# A nanobody against a Bacteroidaceae tetratricopeptide repeat protein

A helix-borne tryptophan is the most distinctive residue of this site on a Bacteroidaceae tetratricopeptide repeat protein. The binder was a nanobody, numbered here sequentially rather than by an antibody scheme. All structures and binding outcomes below were computed, not measured.

Target: MPTDYNKAFNYFMKAANEESTESYFCIGNCYLNGLGVEKDEKEAARWFLKAAELGEPDSMFHLAWMYQEGIGVEQNSELSTEYLYKAAEAEWEPAIRIIKGED

Starting nanobody: EVQLVESGGGLVQPGGSLRLSCAASGRTSSIFNIGWFRQAPGKGRELVASIFWSDGSTYYPDSVEGRFTISRDNAKRMVYLQMNSLRAEDTAVYYCAALRLLRGGDTVRYWGQGTQVTVSS

Computed backbone of the complex, before any changes:
């Protein structure tokens, strides 16, 4: 098992203690995929929520998808839609294309 | 999988109206939105209206300029497109399509077979 994931996870956690917004998304992704930490979809959603609160649009889209499917959170179509709009408001191109039907 | 069946197409005179229906069946629990698209001969497929499954909010491109209205009946799993003041340039095959979000910014669309709308004197 490569130790590179464990080192990356520990780095992201250190950066998160210093309030790096980019690290919140990366930690969420680590929990979502089990990279350097045991896979935990609920914890992934929690970290994506932190990143989304600070304006990180990739986390907003992840939450839109997670609420649509009920992954790590209770399924909620209204929150799924709200997070897609937030990602588009943050000018994240895939969300804009989805709204315009250009996906 | 989601299956979509359109109906209500036909021949209509300029200035006339048509109402298209889209019946959704199968695994509809993860549908994000439903859109109506059209494709005229020799042209690409373009969105004419969409409706979000959760809150019923709608989107219309400028090209339809208030002439089309999308609506839904979630209990019946139906989506409708009311088309008014039809013009020759509205002649196209109209498709109903359901959208599902995928991980990482990807999507998948489930398409119906299409229904022909012809606006002619």
């Amino acid at each position: 098992m490569p130790t590179d994931y464990n080192k990356a996870f520990n780095y992201f956690m250190k950066a998160a203690n210093e309030e790096s917004t980019e690290s919140y998304f990366c930690i969420g992704n680590c929990y979502l995929n089990g990279l350097g930490v045991e896979k935990d979809e609920k914890e992934a959603a929690r970290w994506f929520l932190k990143a989304a609160e600070l304006g990180e649009p990739d986390s907003m889209f992840h939450l839109a998808w997670m609420y649509q499917e009920g992954i790590g959170v209770e399924q909620n179509s209204e929150l799924s839609t709200e997070y897609l709009y937030k990602a588009a408001e943050a000018e994240w191109e895939p969300a804009i294309r989805i709204i315009k039907g250009e996906d | 999988e989601v299956q979509l069946v359109e109906s209500g197409g036909g021949l209509v005179q300029p200035g006339g109206s048509l109402r298209l229906s889209c019946a959704a069946s199968g695994r509809t629990s993860s549908i994000f939105n439903i859109g109506w698209f059209r494709q005229a001969p020799g042209k690409g497929r373009e969105l004419v209206a969409s409706i979000f499954w959760s809150d019923g909010s709608t989107y219309y491109p400028d090209s339809v300029e208030g002439r089309f209205t999308i609506s839904r009946d979630n209990a019946k799993r139906m989506v409708y497109l009311q088309m008014n003041s039809l013009r020759a340039e509205d002649t196209a095959v109209y498709y109903c399509a359901a959208l599902r979000l995928l991980r990482g910014g990807d999507t998948v669309r489930y398409w119906g077979q299409g229904t022909q709308v012809t606006v002619s004197s």

That tryptophan, W65, shares the target's helices with hydrophobic F61, L84 and I98 and polar Q68 and E69, while acidic D103 ends the chain. In the starting model, the binder's CDR3 reached from target N33 and W65 to D103, and its CDR1 and CDR2 lay along the helix spanning S77 to Y85.

## CDR1 and the centre of CDR3

Carrying S29L, the binder was predicted to bind far worse than the starting design. Binder S29, in CDR1, had no stable contact with the target, yet with leucine there the complex could not be modelled reliably. The contacts did not explain the loss.

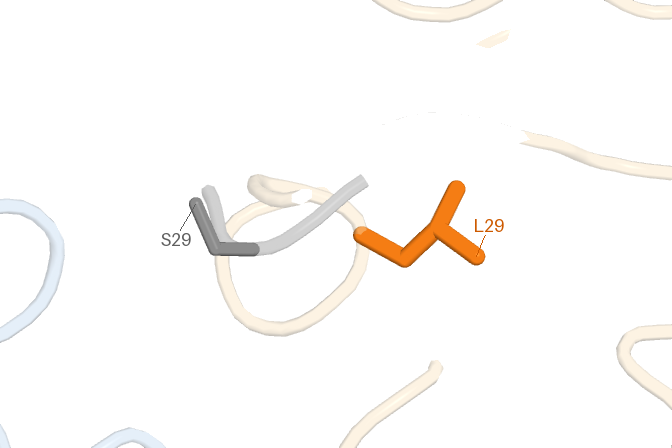
S29L laid onto the earlier pose, with the old side chain gray and the new one orange; target residues, blue in close-ups, are too distant to appear. Throughout, dashed lines are the polar contacts of just the one model drawn; the description keeps to bonds found in a majority of the models.

For L101N, the model expected binding to fall sharply. Binder L101, in CDR3, had nestled against target F61, A64 and Q68, with a hydrogen bond from its backbone to Q68. The variant found no convincing placement. Asparagine is similar in size but polar, and probably suited this largely hydrophobic patch poorly.

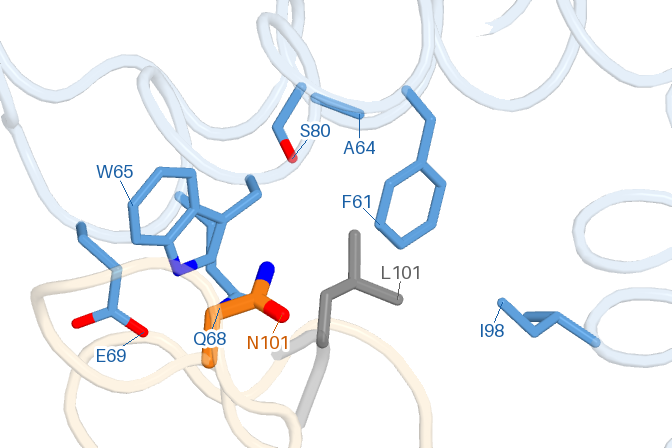
L101N laid onto the earlier pose, among target residues including F61, A64, Q68 and I98.

Relative to the best design so far, S30H/R103E/G105Q seemed in the model to strongly disfavor complex formation. Binder R103 had lain against target L32 and W65 and hydrogen-bonded to N33. Binder S30 had only grazed target Q68 and E69, and binder G105 had brushed F61, W92 and P94. No dependable pose remained. Reversing the arginine's charge on an acidic target was a plausible cause, though the mutations were not separated.

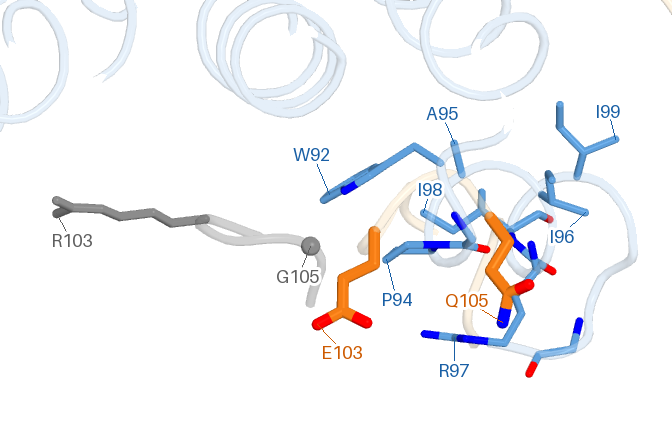
R103E and G105Q laid onto the earlier pose, near target residues including W92, P94 and I98.

R100M/G104Q/D106T came with a steep decline in predicted binding. Binder R100 had formed a salt bridge with target E69, which uncharged methionine cannot make, while binder G104 and D106 had only skirted target F61. The variant's position was uncertain, and either the missing charge or an altered CDR3 shape could have contributed.

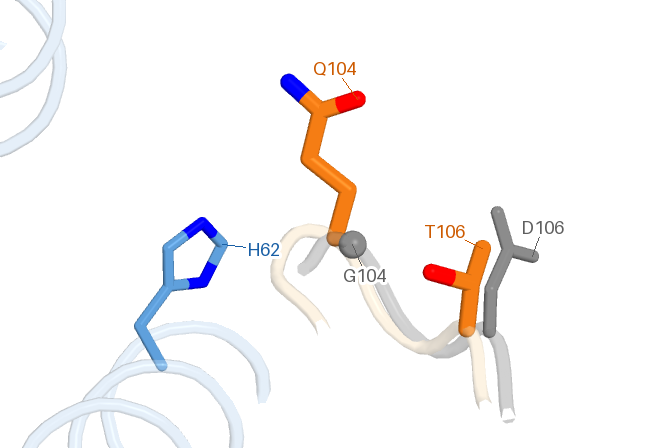
G104Q and D106T, with target H62.

## The S77–Y85 helix and the W65 patch

With F32D/S54T/Y59N, the binder was greatly impaired in predicted binding. Binder F32 had rested on target S80, T81 and L84, whereas aspartate merely brushed Q68. In CDR2, T54 still touched target S77 but lacked serine's contact with E78 and its hydrogen bonds to T81 and the S77 backbone. Binder N59 hardly reached target K100, where tyrosine had packed. Binder F52 gained target L84, which apparently did not make up for these losses.

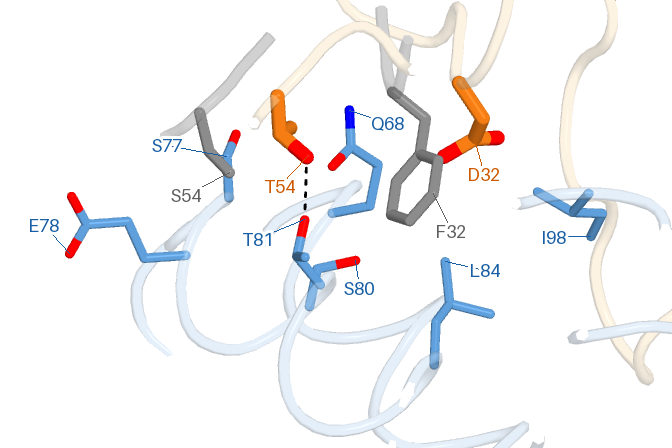
F32D and S54T, with target residues including S77, E78, S80, T81 and L84.

For R103F, binding was expected to drop a long way. The model could no longer settle on a pose. Phenylalanine might seem a good partner for target L32 and W65, but it cannot supply arginine's hydrogen bond to N33. This single mutation suggested that the spot needed a long, flexible chain with a polar tip, or the positive charge itself.

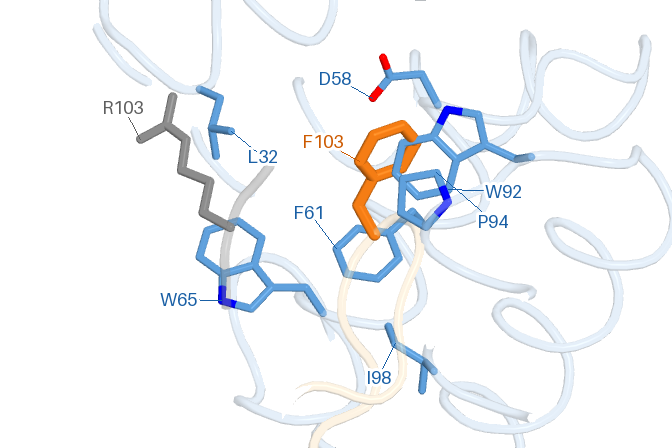
R103F laid onto the earlier pose, near target residues including L32, F61 and W65.

F32Y/R103M/D106E appeared, in the prediction, to weigh heavily against complex formation. Binder Y32 packed against target Q68 and L84 and hydrogen-bonded to S80, but no longer rested on T81. Binder M103 kept target W65 without L32 or N33, and binder E106 lost the faint touch on target F61. Binder F52 gained target L84 and binder L101 gained W65, but the hydrogen bonds from binder S54 and the L101 backbone disappeared. Added packing seemed a poor trade for the lost polar contacts.

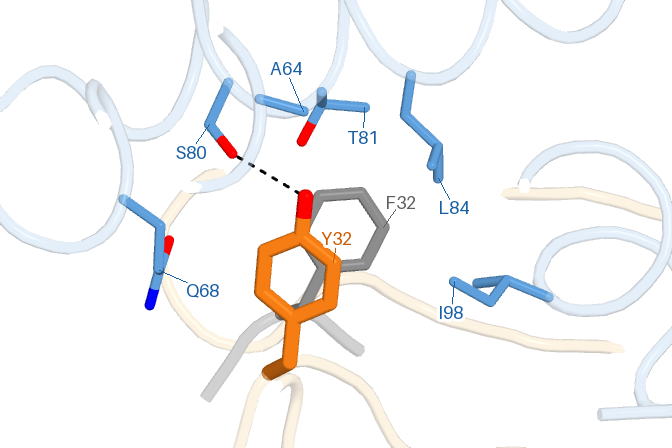
F32Y, with target residues including Q68, S80, T81 and L84.

Under F52Y/L99H/L102Y, modelled binding deteriorated severely. Binder F52 had sat against target T81 and Y85. Binder L99 had lightly touched target I98 and D103, and binder L102 had grazed F61 and W65. Each replacement added a polar group beside hydrophobic surface, but without a trustworthy pose none could be singled out.

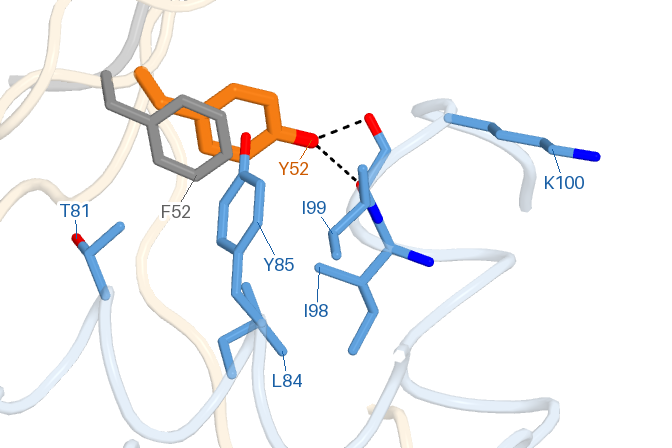
F52Y, with target residues including T81, L84 and Y85.

## CDR1 beside E69, and the flanks of CDR3

Carrying S30R/D106N/V108T, the binder was improved in predicted binding, and this became the best design so far. Where binder S30 had only grazed target Q68 and E69, the longer arginine packed against E69 and formed a salt bridge with it. Binder N106 still just brushed target F61, position 108 stayed clear of the target, and binder R103 gained a hydrogen bond to target N29. Adding a positive charge and removing a negative one may both have suited this acidic target, but no mutation could be credited alone.

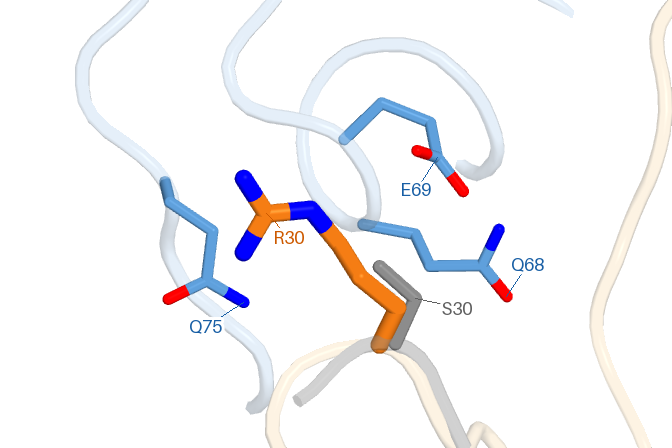
S30R, with target Q68, E69 and Q75.

For L101S/L102I/R109P, the model expected binding to fall far below that of the new best. Binder L101 by now packed on target I98 as well as F61, A64 and Q68, and serine would leave much of that surface uncovered. Proline could not replace binder R109's salt bridge with target D103, while binder L102 had been only a marginal contact. The variant could not be placed with confidence, and the cause may have been shared.

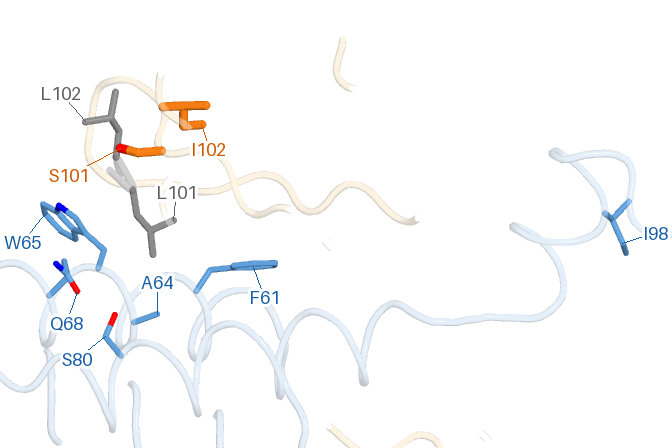
L101S and L102I, with target residues including F61, A64, W65, Q68 and I98.

S29L, now added to S30R/D106N/V108T, seemed to favor complex formation in the model and was carried forward. Binder S29 had been skimming target Q68, Q75 and S77, whereas leucine made no lasting contact and the pose shifted. In CDR2, F52 gained packing on target S77, D55 hydrogen-bonded to S77, and Y59 packed on Y85. Binder R30 let go of target E69, and binder F32 left T81. The benefit was probably indirect, through how the nanobody was seated. It also depended on background, since the same mutation had been predicted to badly weaken the starting design.

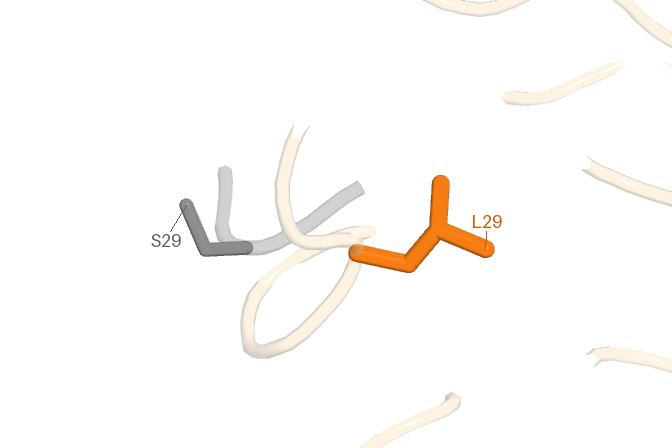
S29L, with the old binder laid onto the new pose and no target residue near enough to be drawn.

## CDR3 from N33 to D103, and the CDR2 tip

With L101N on this updated design, predicted binding deteriorated drastically. Binder L101 had extended its contacts to target L84, alongside F61, A64, Q68 and I98. Asparagine again left the pose unresolved, supporting the inference that this position needed a hydrophobic side chain in either background.

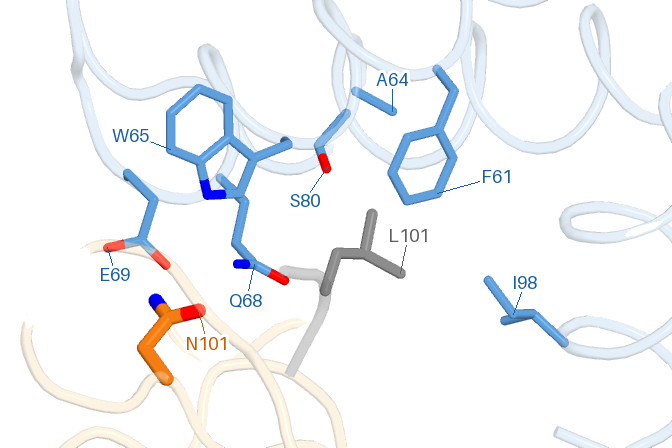
L101N laid onto the preceding pose, with target residues including F61, A64, Q68 and I98.

Carrying R100E, the binder was heavily impaired in computed binding. Binder R100's salt bridge partner was target E69, so glutamate would set like charges side by side, and no reliable complex emerged. Together with the earlier design containing R100M, this pointed to a need for positive charge here.

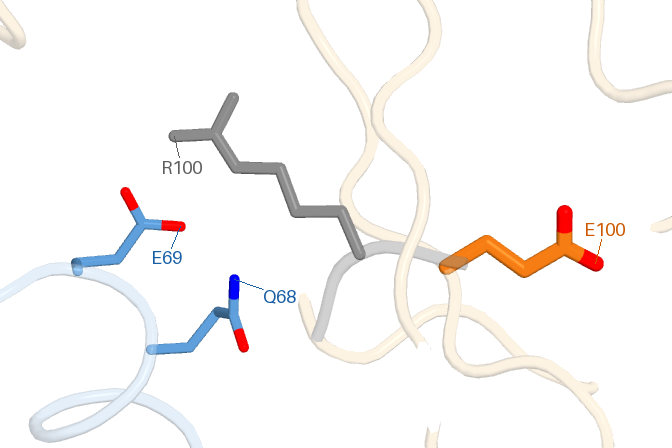
R100E, with target Q68 and E69.

For S54L/S57H/R103Q, the model expected a large fall in binding. Binder S54 had hardly touched target Q75, and leucine packed on S77 and E78 instead. Binder position 57 moved its faint contact from target S77 and E78 to Y85. Binder Q103 retained target N33 and W65 but not L32. The pose shifted: binder F32 gained target Q68, L84 and I98, while binder F52 and D55 lost S77 and framework F37 lost G101. Either the bulkier CDR2 or the missing arginine could have been responsible.

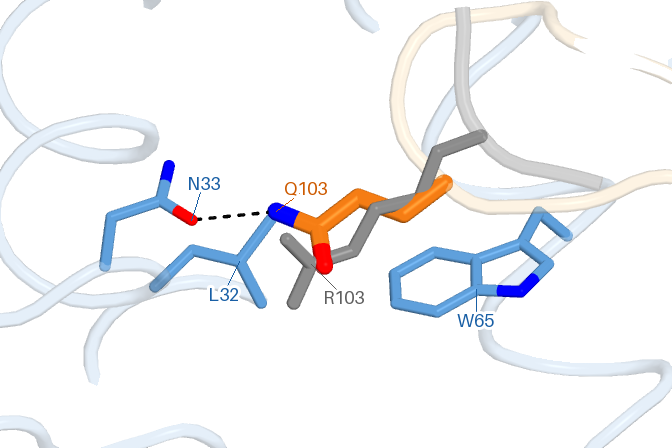
R103Q, with target L32, N33 and W65.

Relative to the best design so far, R109V was predicted to strongly disfavor the complex. Binder R109 had made a salt bridge with target D103 and a hydrogen bond to the I98 backbone, whereas short, nonpolar valine made no stable contact. Binder T107 also lost its packing and hydrogen bond with target D103, although binder F52 gained Q75. The arginine probably held the target's C-terminal end in place for its neighbor.

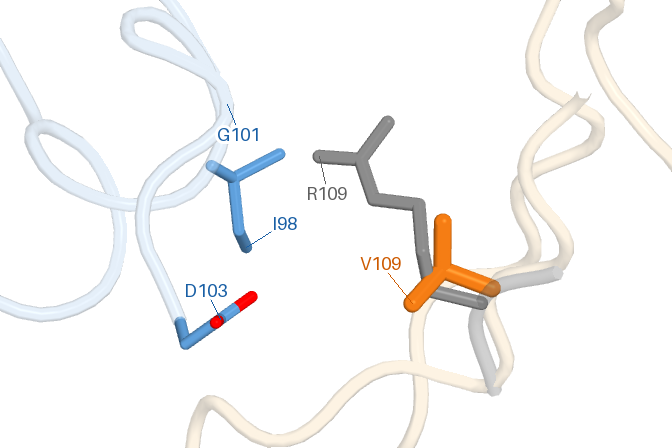
R109V, with target I98, G101 and D103.

With G104V, modelled binding worsened greatly. Glycine had brushed target F61 and W92, and valine brushed only F61. Elsewhere, binder L99 lost target I98, binder L101 lost L84, and framework W111 lost G101. Binder R30 regained its salt bridge with target E69 and binder F32 returned to T81, evidently without compensating. Glycine may have allowed a CDR3 backbone shape that larger residues resist, which would also fit the earlier design containing G104Q.

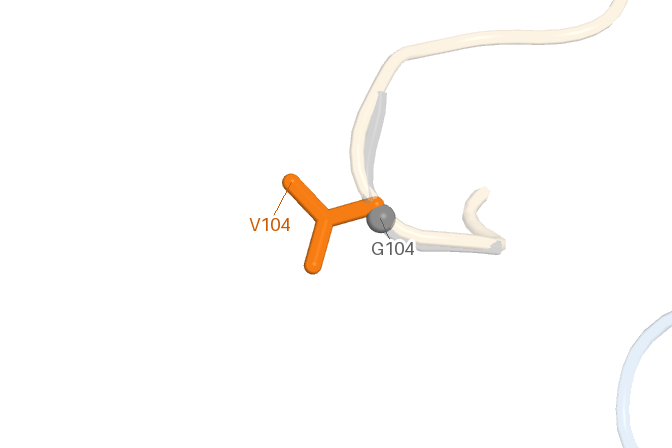
G104V, with no target residue close enough to be drawn.

## The complex as a whole

The best design overall carried S29L/S30R/D106N/V108T. It was predicted to bind far better than the start, with a confidently modelled interface.

Final nanobody: EVQLVESGGGLVQPGGSLRLSCAASGRTLRIFNIGWFRQAPGKGRELVASIFWSDGSTYYPDSVEGRFTISRDNAKRMVYLQMNSLRAEDTAVYYCAALRLLRGGNTTRYWGQGTQVTVSS

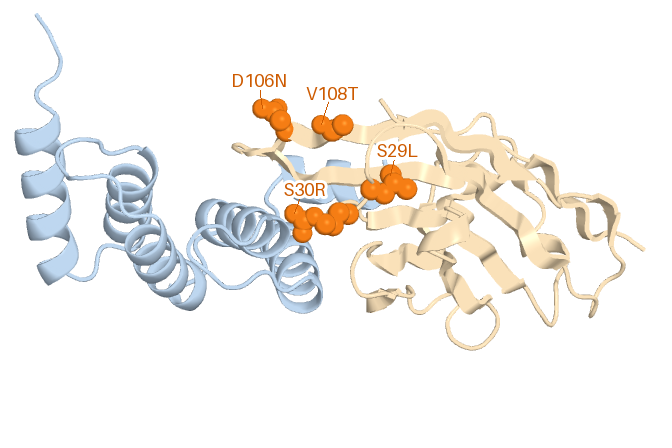
The whole final complex, with the target pale blue, the binder pale orange and side chains that differ from the start as orange spheres.

## What this target wants from a binder

The predictions favored a CDR3 with a hydrophobic centre and arginines around it. Binder L101 covered target F61, A64, Q68, L84 and I98. Binder R100 paired with target E69, R103 lay on L32 and W65 while hydrogen-bonding to N33, and R109 held D103 alongside T107. Binder position 104 appeared to need glycine.

Supporting contacts in the final model were mostly aromatic or hydrophobic: binder F52 on target S77, Y59 on Y85, L99 on I98, and framework F37 and W111 on G101. Binder D55 added a hydrogen bond to target S77.

The predictions argued against a polar residue at binder position 101, bulk at 104, and replacing the arginines at 100, 103 or 109. The gains came instead from positions with little or no initial contact, and S29L was favored only once S30R/D106N/V108T was in place.